# Shaping a minibinder for an archaeal glutaredoxin domain

Our target is a glutaredoxin domain-containing protein from Archaea. The site we are looking at is a short helix and the loops near it, where exposed hydrophobic side chains sit among charged ones.

Target sequence: MDVTIYTKKDCDRCKAMKEFLNKYDISYTEKDIMNPEVGSELVKNDYITEHFCDENECIVITPVINIDGKWMYKEFFGINGFAEYRAKRFFNIG

Starting minibinder, 92 residues: GPLSPAEAAERLAREELREFVAFLAVLEEMFRSEPNPEAAAAARRLRERLRELPRMDARVLRYATRSARSLPPEEALEFMQGTYEVLKRDAQ

Predicted structure:
């Protein structure tokens, strides 16, 4: 399982996701969208600009999550932020 | 007739480049006022380097300008310098 998360500074949802992954020893790669190479690669991807960006193609949804090549967000987040029960279900945790 | 896709993309890139350059001018003035003359010169030099690029991706320019506006001035300049390196590489 190849987990990559795209985060930014001062992102509570990003912190919650990382805390969950660390708690259950799930390996992941973290990339900072405030790195110009990282952010530029994301905004060149039509799927990202359609689903994770506002009408000006600025990334407004973080963390952006990629697991085995699939872009995800709602699998881990609901109206109240990070949804631990959804994440446990996704990763098949007890 | 209507613009070709290439002409439309070039027009959008010029529009976004104007915004990117305008923010560099804001940063340059802020650095002169602190003062920070080395950072002011760097902001000015970056504007000059952008004129030499043959083409630029409008999405990259837009993202960079919007992101840089949310950063402290020194970090904004560094972000925009890094963006220039992406634009330069893409233009090759």
């Amino acid at each position: 399982m190849d987990v990559t998360i795209y985060t930014k500074k001062d992102c509570d949802r990003c912190k919650a996701m990382k805390e969950f992954l660390n708690k259950y020893d799930i390996s992941y790669t973290e990339k900072d969208i405030m790195n110009p190479e990282v952010g530029s690669e994301l905004v060149k991807n039509d799927y990202i600009t359609e689903h994770f960006c506002d009408e000006n193609e600025c990334i407004v949804i973080t963390p952006v999550i990629n697991i085995d090549g699939k872009w995800m967000y709602k699998e881990f987040f609901g109206i109240n932020g990070f949804a631990e029960y959804r994440a446990k279900r996704f990763f098949n945790i007890g | 007739g209507p613009l070709s896709p290439a002409e439309a993309a070039e027009r959008l890139a010029r529009e976004e480049l104007r915004e990117f350059v305008a923010f560099l001018a804001v940063l340059e003035e802020m650095f002169r006022s602190e003062p920070n003359p080395e950072a002011a010169a760097a902001a000015r030099r970056l504007r000059e380097r952008l004129r030499e690029l043959p083409r630029m991706d409008a999405r990259v320019l837009r993202y960079a300008t919007r992101s840089a506006r949310s950063l402290p001035p020194e970090e904004a300049l560094e972000f925009m310098q890094g963006t220039y390196e992406v634009l330069k590489r893409d233009a090759q």

The binder meets this site with its third and fourth helices. Helix 3 presents Arg59, Val60 and Tyr63 to the target's helix, around Val43 and Lys44, while Arg62 and Arg66 reach the target loop at Asn56 to Cys58. From helix 4, Phe79 rests on target Met34 and Pro36, and Arg89 and Asp90 form salt bridges with target Glu37 and Lys44.

Every structure and effect here comes from comparing computer predictions, and none is measured. We judge each mutant against the parent sequence, meaning the best design up to that point.

## 1. Arg59 to Tyr

We begin in binder helix 3 with Arg59 to Tyr, and predicted affinity increases. The arginine forms a salt bridge with target Asp46 and a hydrogen bond to the backbone of Lys44. Tyrosine gives up both to lie against target Val43, Thr49 and Cys58, while binder Arg62 picks up a bond to the backbone of target Asp54. Covering this largely nonpolar patch with a ring may repay the lost polar contacts. This mutant becomes the parent sequence.

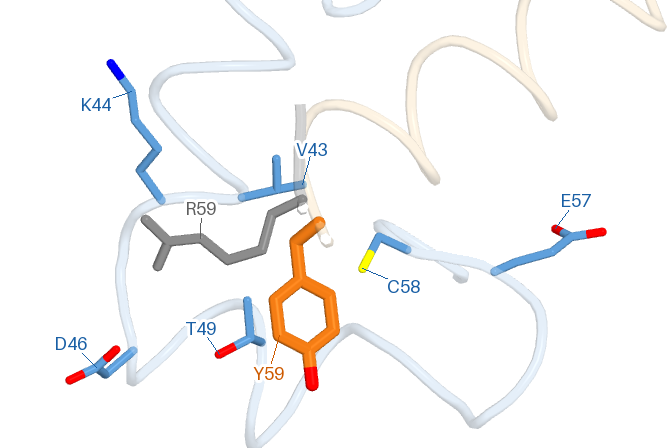
Arg59 to Tyr, with the old side chain in gray, the new one in orange, and target residues including Val43, Lys44, Asp46 and Thr49 in blue. Here and below, any dashes link polar atoms that lie close in one sampled model; the text goes by what most predictions agree on, which may be fewer bonds.

## 2. Arg62 to Lys, Leu71 to Ile

Now we pair Arg62 to Lys in helix 3 with Leu71 to Ile in the following loop. Computed binding is essentially unchanged. Lysine keeps the positive charge, the bond to target Asp54 and the contact with Glu57, and adds a bond to the backbone of Glu55. Isoleucine touches target Met34, as leucine does. Neither mutation is kept.

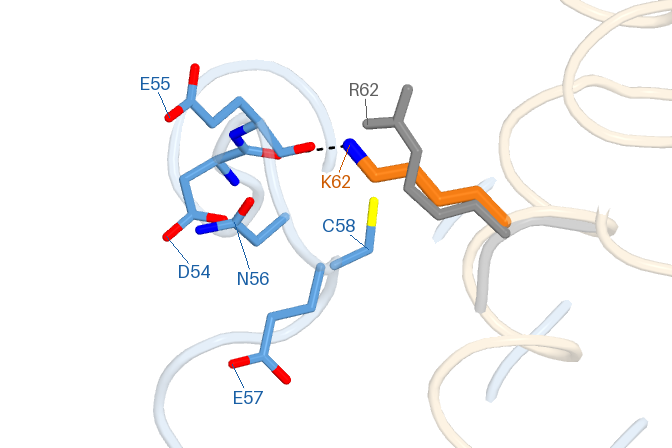
Arg62 to Lys beside the target loop from Asp54 to Cys58.

## 3. Phe79 to His

Phe79 to His, in helix 4, gives a large predicted loss. Histidine still contacts target Met34 and Pro36 and even bonds to the Met34 backbone, though binder Arg62 loses its bond to target Asp54. A smaller, more polar ring probably suits this hydrophobic spot poorly, even with the extra hydrogen bond.

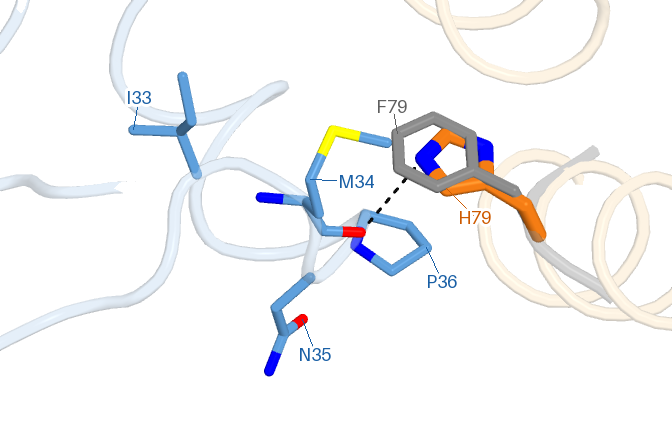
Phe79 to His beside target Ile33, Met34, Asn35 and Pro36.

## 4. Tyr59 to Trp, Ser67 to Met, Phe79 to Trp, Val86 to Gly

This mutant combines Tyr59 to Trp and Ser67 to Met in helix 3 with Phe79 to Trp and Val86 to Gly in helix 4. Predicted affinity decreases sharply. The binder cannot be placed reliably, so we have no new contacts to read. Three side chains grow, two of them near target Met34, and glycine removes the side chain that meets target Glu37 and Ser40. Crowding and a less stable helix are both plausible, but we cannot single out one mutation.

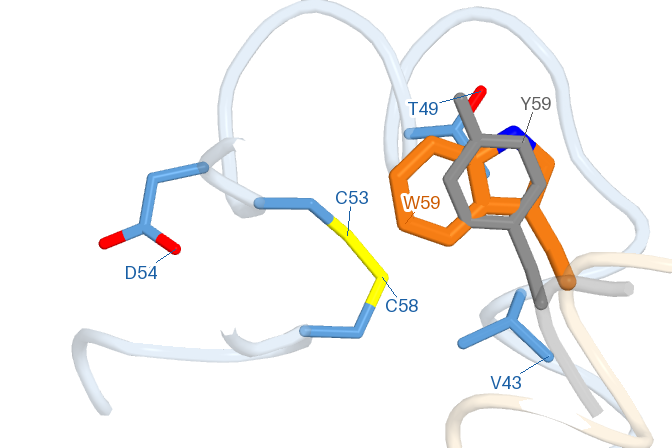
Tyr59 to Trp with target Val43, Thr49, Cys53, Asp54 and Cys58.

## 5. Leu71 to Ile

On its own, the loop mutation Leu71 to Ile is computed to be unfavorable. Both isomers touch target Met34, and binder Ser67 gains a contact there, so the contacts do not explain the loss. Since mutant 2 carries the same mutation and comes out level, its Lys62 may offset the cost.

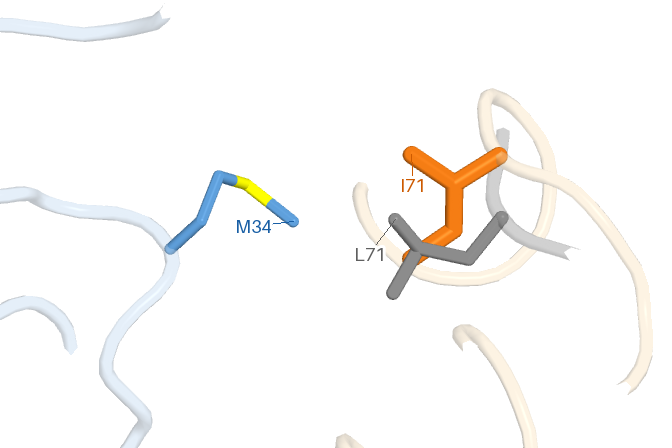
Leu71 to Ile next to target Met34.

## 6. Tyr59 to Thr

With Tyr59 to Thr in helix 3, computed binding goes down steeply. Threonine reaches target Val43 but no longer Thr49 or Cys58. Its neighbors let go too: binder Arg62 of target Asp54 and Glu57, and binder Tyr63 of its side-on packing with target Ile33. Position 59 appears to need reach, which both tyrosine and arginine have.

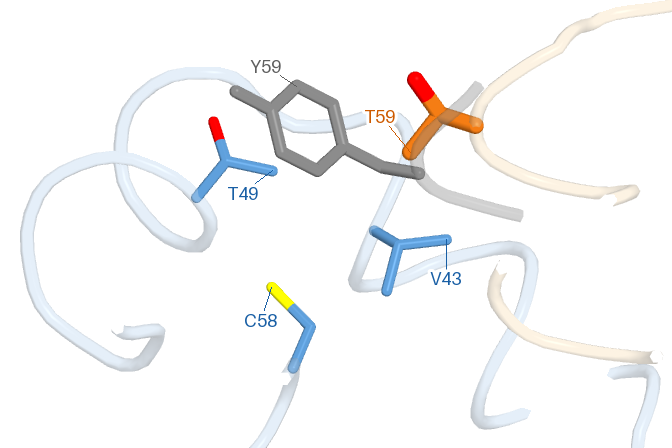
Tyr59 to Thr with target Val43, Thr49 and Cys58.

## 7. Tyr63 to Leu, Arg66 to Lys, Phe79 to Trp, Arg89 to Tyr

Here helix 3 takes Tyr63 to Leu and Arg66 to Lys, and helix 4 takes Phe79 to Trp and Arg89 to Tyr. Predicted affinity is far lower, and no trustworthy arrangement of the complex emerges. In the parent sequence, Tyr63 spans target Ile33, Gly39, Val43, Cys58 and Ile59, Arg66 bonds to the backbone of target Asn56, and Arg89 pairs with target Glu37. Removing a central ring and a charge while enlarging position 79 may be too much at once.

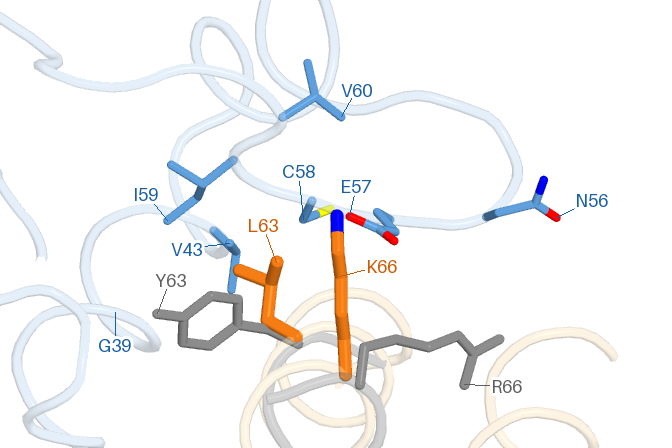
Tyr63 to Leu and Arg66 to Lys, laid onto the pose of the parent sequence, with target residues including Gly39, Val43, Asn56 and Cys58.

## 8. Tyr59 to Arg, Leu71 to Ile

Tyr59 to Arg in helix 3, together with Leu71 to Ile in the loop, brings a predicted loss. Arginine returns to target Lys44 and Asp46, leaving the patch that tyrosine covers, and Ile71 stays on target Met34. The direction agrees with mutants 1 and 5, which favor tyrosine and leucine in this setting.

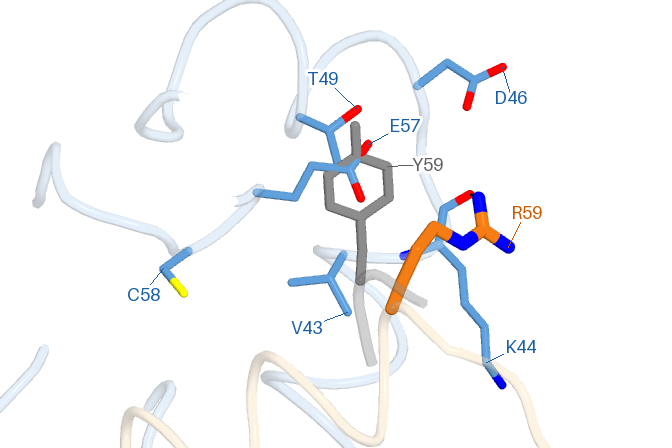
Tyr59 to Arg among target residues including Val43, Lys44, Asp46 and Glu57.

## 9. Asp57 to Asn, Arg62 to Glu

Next come Asp57 to Asn, in the binder loop before helix 3, and Arg62 to Glu, within that helix. Predicted affinity decreases. Binder residue 57 only grazes target Lys44 in either form. Glu62 loses the arginine's bond to target Asp54 and hardly reaches that loop. Because the loop carries Asp54, Glu55 and Glu57, charge repulsion is a reasonable guess, although the two mutations are not separated.

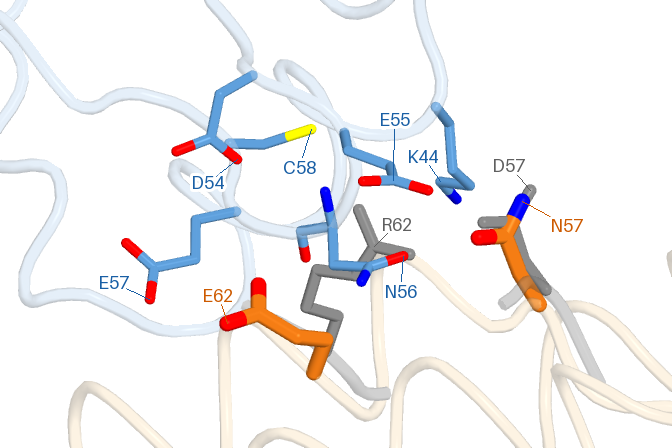
Arg62 to Glu and Asp57 to Asn with target Lys44 and the target loop from Asp54 to Cys58.

## 10. Phe79 to Met

Back in helix 4, Phe79 to Met is computed to be strongly unfavorable. Methionine still touches target Met34 and Pro36, but binder Tyr59 loses target Cys58, and binder Arg62 loses target Asp54 and Glu57. Hydrophobicity alone seems insufficient here. A broad, rigid ring may help seat the rest of the interface.

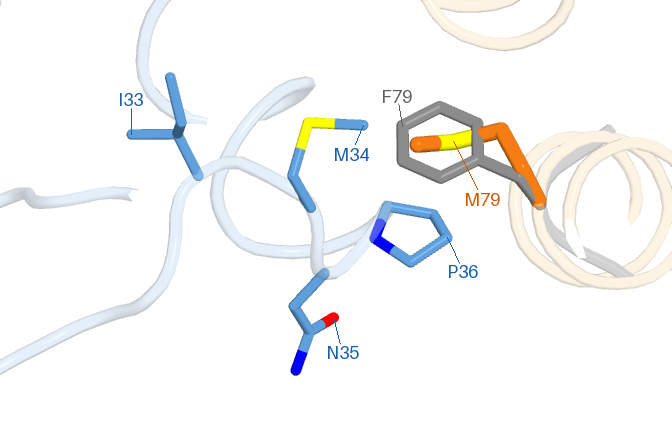
Phe79 to Met beside target residues Ile33 through Pro36.

## 11. Tyr59 to Arg, Val60 to Ile, Tyr63 to Trp, Leu71 to Ile

Take Tyr59 to Arg, Val60 to Ile and Tyr63 to Trp in helix 3, plus Leu71 to Ile in the loop. Computed binding goes up. Arg59 regains target Lys44 and Asp46, Ile60 sits on target Ser40 and Lys44, and Ile71 meets target Met34. Trp63 gives up the tyrosine's bond to the backbone of target Ile33 and lies over Pro36, Gly39 and Val43.

Only Ile60 and Trp63 distinguish this from mutant 8, so one or both turn a predicted loss into a gain. Target Gly39 has no side chain, which may leave room for the wider ring. All four mutations enter the parent sequence.

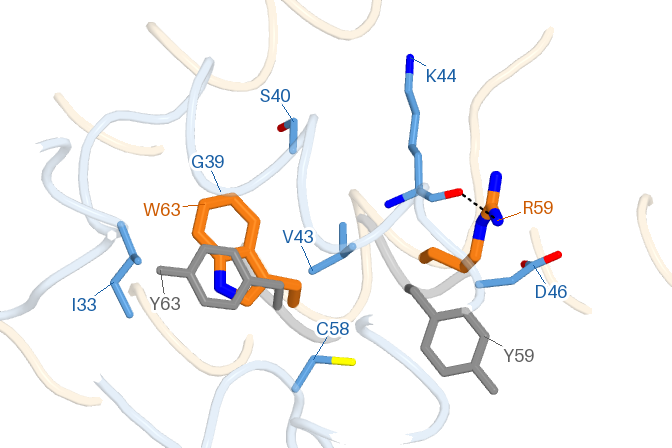
Tyr63 to Trp and Tyr59 to Arg with target residues including Ile33, Gly39, Val43, Lys44 and Asp46.

## 12. Asp57 to Glu, Ser67 to Ala

Asp57 to Glu in the binder loop and Ser67 to Ala in helix 3 leave predicted affinity about where it is. Glutamate keeps the contact with target Lys44, and alanine the one with target Met34. Neither the acid's length nor the serine's hydroxyl appears critical, and the parent sequence stands.

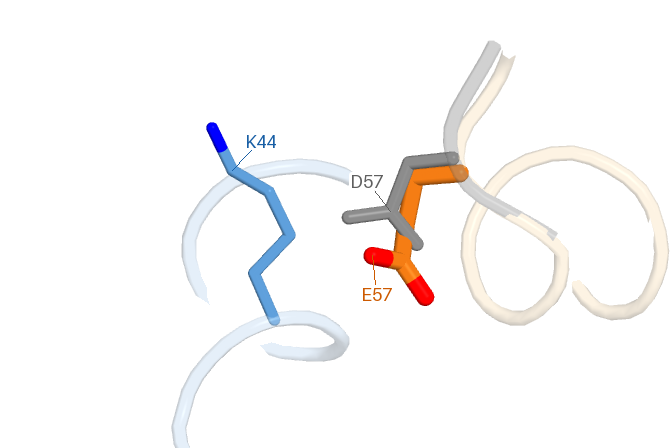
Asp57 to Glu next to target Lys44.

## 13. Ile71 to Tyr

For Ile71 to Tyr, in the loop between helices 3 and 4, predicted affinity is lower. Tyrosine still meets target Met34, but binder Ser67 loses that contact and binder Asp57 comes off target Lys44. The bulkier ring may disturb how its neighbors settle.

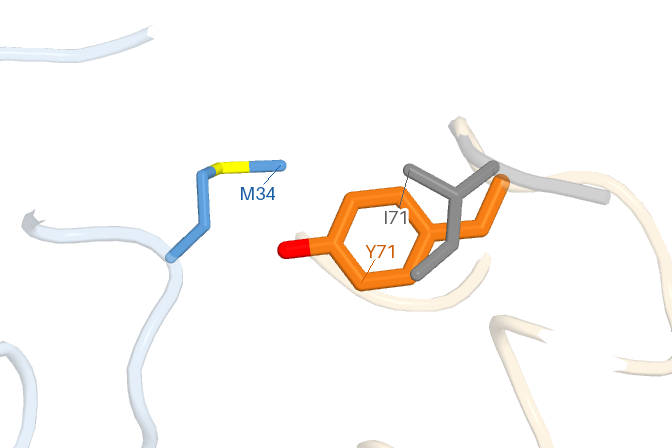
Ile71 to Tyr next to target Met34.

## 14. Ser67 to Ala, Ile71 to Asn, Phe79 to Leu, Asp90 to Met

This mutant runs from helix 3 to helix 4, with Ser67 to Ala, Ile71 to Asn, Phe79 to Leu and Asp90 to Met. The result is a large predicted loss. Binder positions 67, 71 and 79 now only skim target Met34. Met90 touches target Lys44 but cannot form the salt bridge, and binder Arg59 leaves that lysine while gaining a bridge to target Glu57. Loosening two anchors together probably explains the drop.

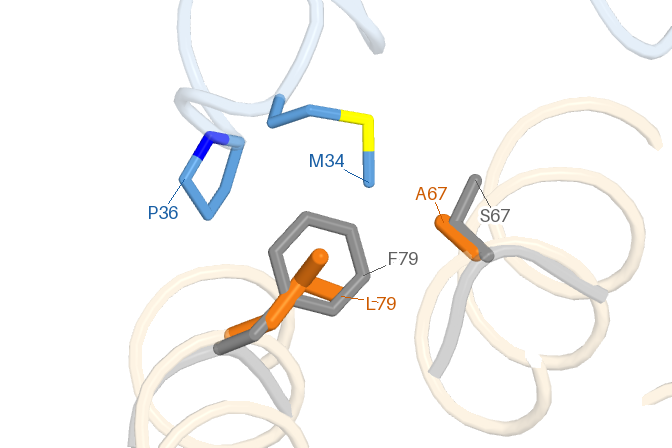
Phe79 to Leu and Ser67 to Ala with target Met34 and Pro36.

## 15. Arg59 to Trp, Phe79 to Trp

With Arg59 to Trp in helix 3 and Phe79 to Trp in helix 4, computed binding goes down a long way. Trp59 trades target Lys44 and Asp46 for Val43, Thr49, Cys53 and Cys58. Trp79 keeps target Met34 and Pro36, but binder Ser67 and Ile71 both lose Met34. Every mutant with Trp79 fares badly, which suggests an oversized ring, though it never appears alone.

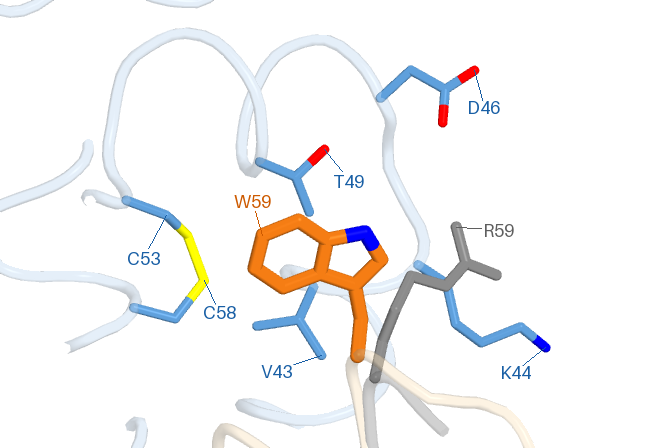
Arg59 to Trp among target residues including Val43, Lys44, Asp46 and Cys53.

## 16. Ile60 to Val, Phe79 to Tyr

Ile60 to Val in helix 3 and Phe79 to Tyr in helix 4 give a predicted gain. Valine keeps the contacts with target Ser40 and Lys44. Tyr79 retains target Met34 and Pro36, adds Asn35, and bonds to the backbone of Ile33, while binder Arg59 gains a bond to the backbone of target Val43. Tyrosine plausibly keeps the fit of phenylalanine while adding a polar anchor, but the valine may contribute too. Both are carried forward.

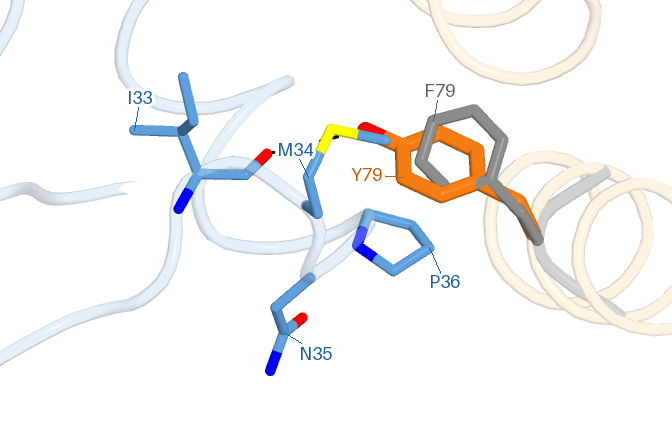
Phe79 to Tyr beside target Ile33, Met34, Asn35 and Pro36.

## What this target asks of a binder

Mutant 16 is the best design overall, with predicted affinity far higher than at the start. Its net mutations are Tyr63 to Trp, Leu71 to Ile and Phe79 to Tyr.

Final sequence: GPLSPAEAAERLAREELREFVAFLAVLEEMFRSEPNPEAAAAARRLRERLRELPRMDARVLRWATRSARSIPPEEALEYMQGTYEVLKRDAQ

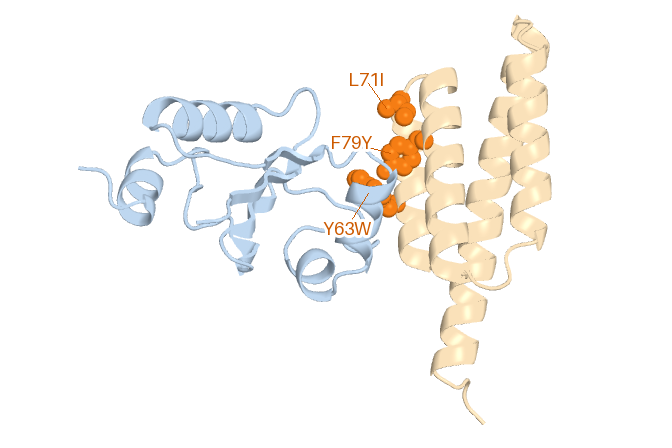
The whole final complex, with the target in pale blue, the binder in pale orange, and side chains that differ from the start as orange spheres.

The predictions favor an interface built around two aromatic binder residues. At position 63, tryptophan covers target Ile33, Gly39, Val43, Cys58 and Ile59. At position 79, tyrosine or phenylalanine covers target Met34 and Pro36. Around them, the favored designs have an aliphatic residue at 60 and 71 and a small one at 67. Position 59 needs reach: tyrosine does better alongside Tyr63, while the best design uses arginine to engage target Lys44 and Asp46.

At the rim, the favored designs keep complementary charges, with binder positions 62 and 66 positive beside the target's acidic loop, Arg89 facing target Glu37, and Asp90 facing target Lys44.

The predictions argue most directly against histidine or methionine at binder position 79, a short side chain such as threonine at 59, and tyrosine at 71. With less certainty, because the evidence comes from combined mutations, they also discourage tryptophan or leucine at 79, an acid at 62, and removing the ring at 63 or the salt bridges at the rim.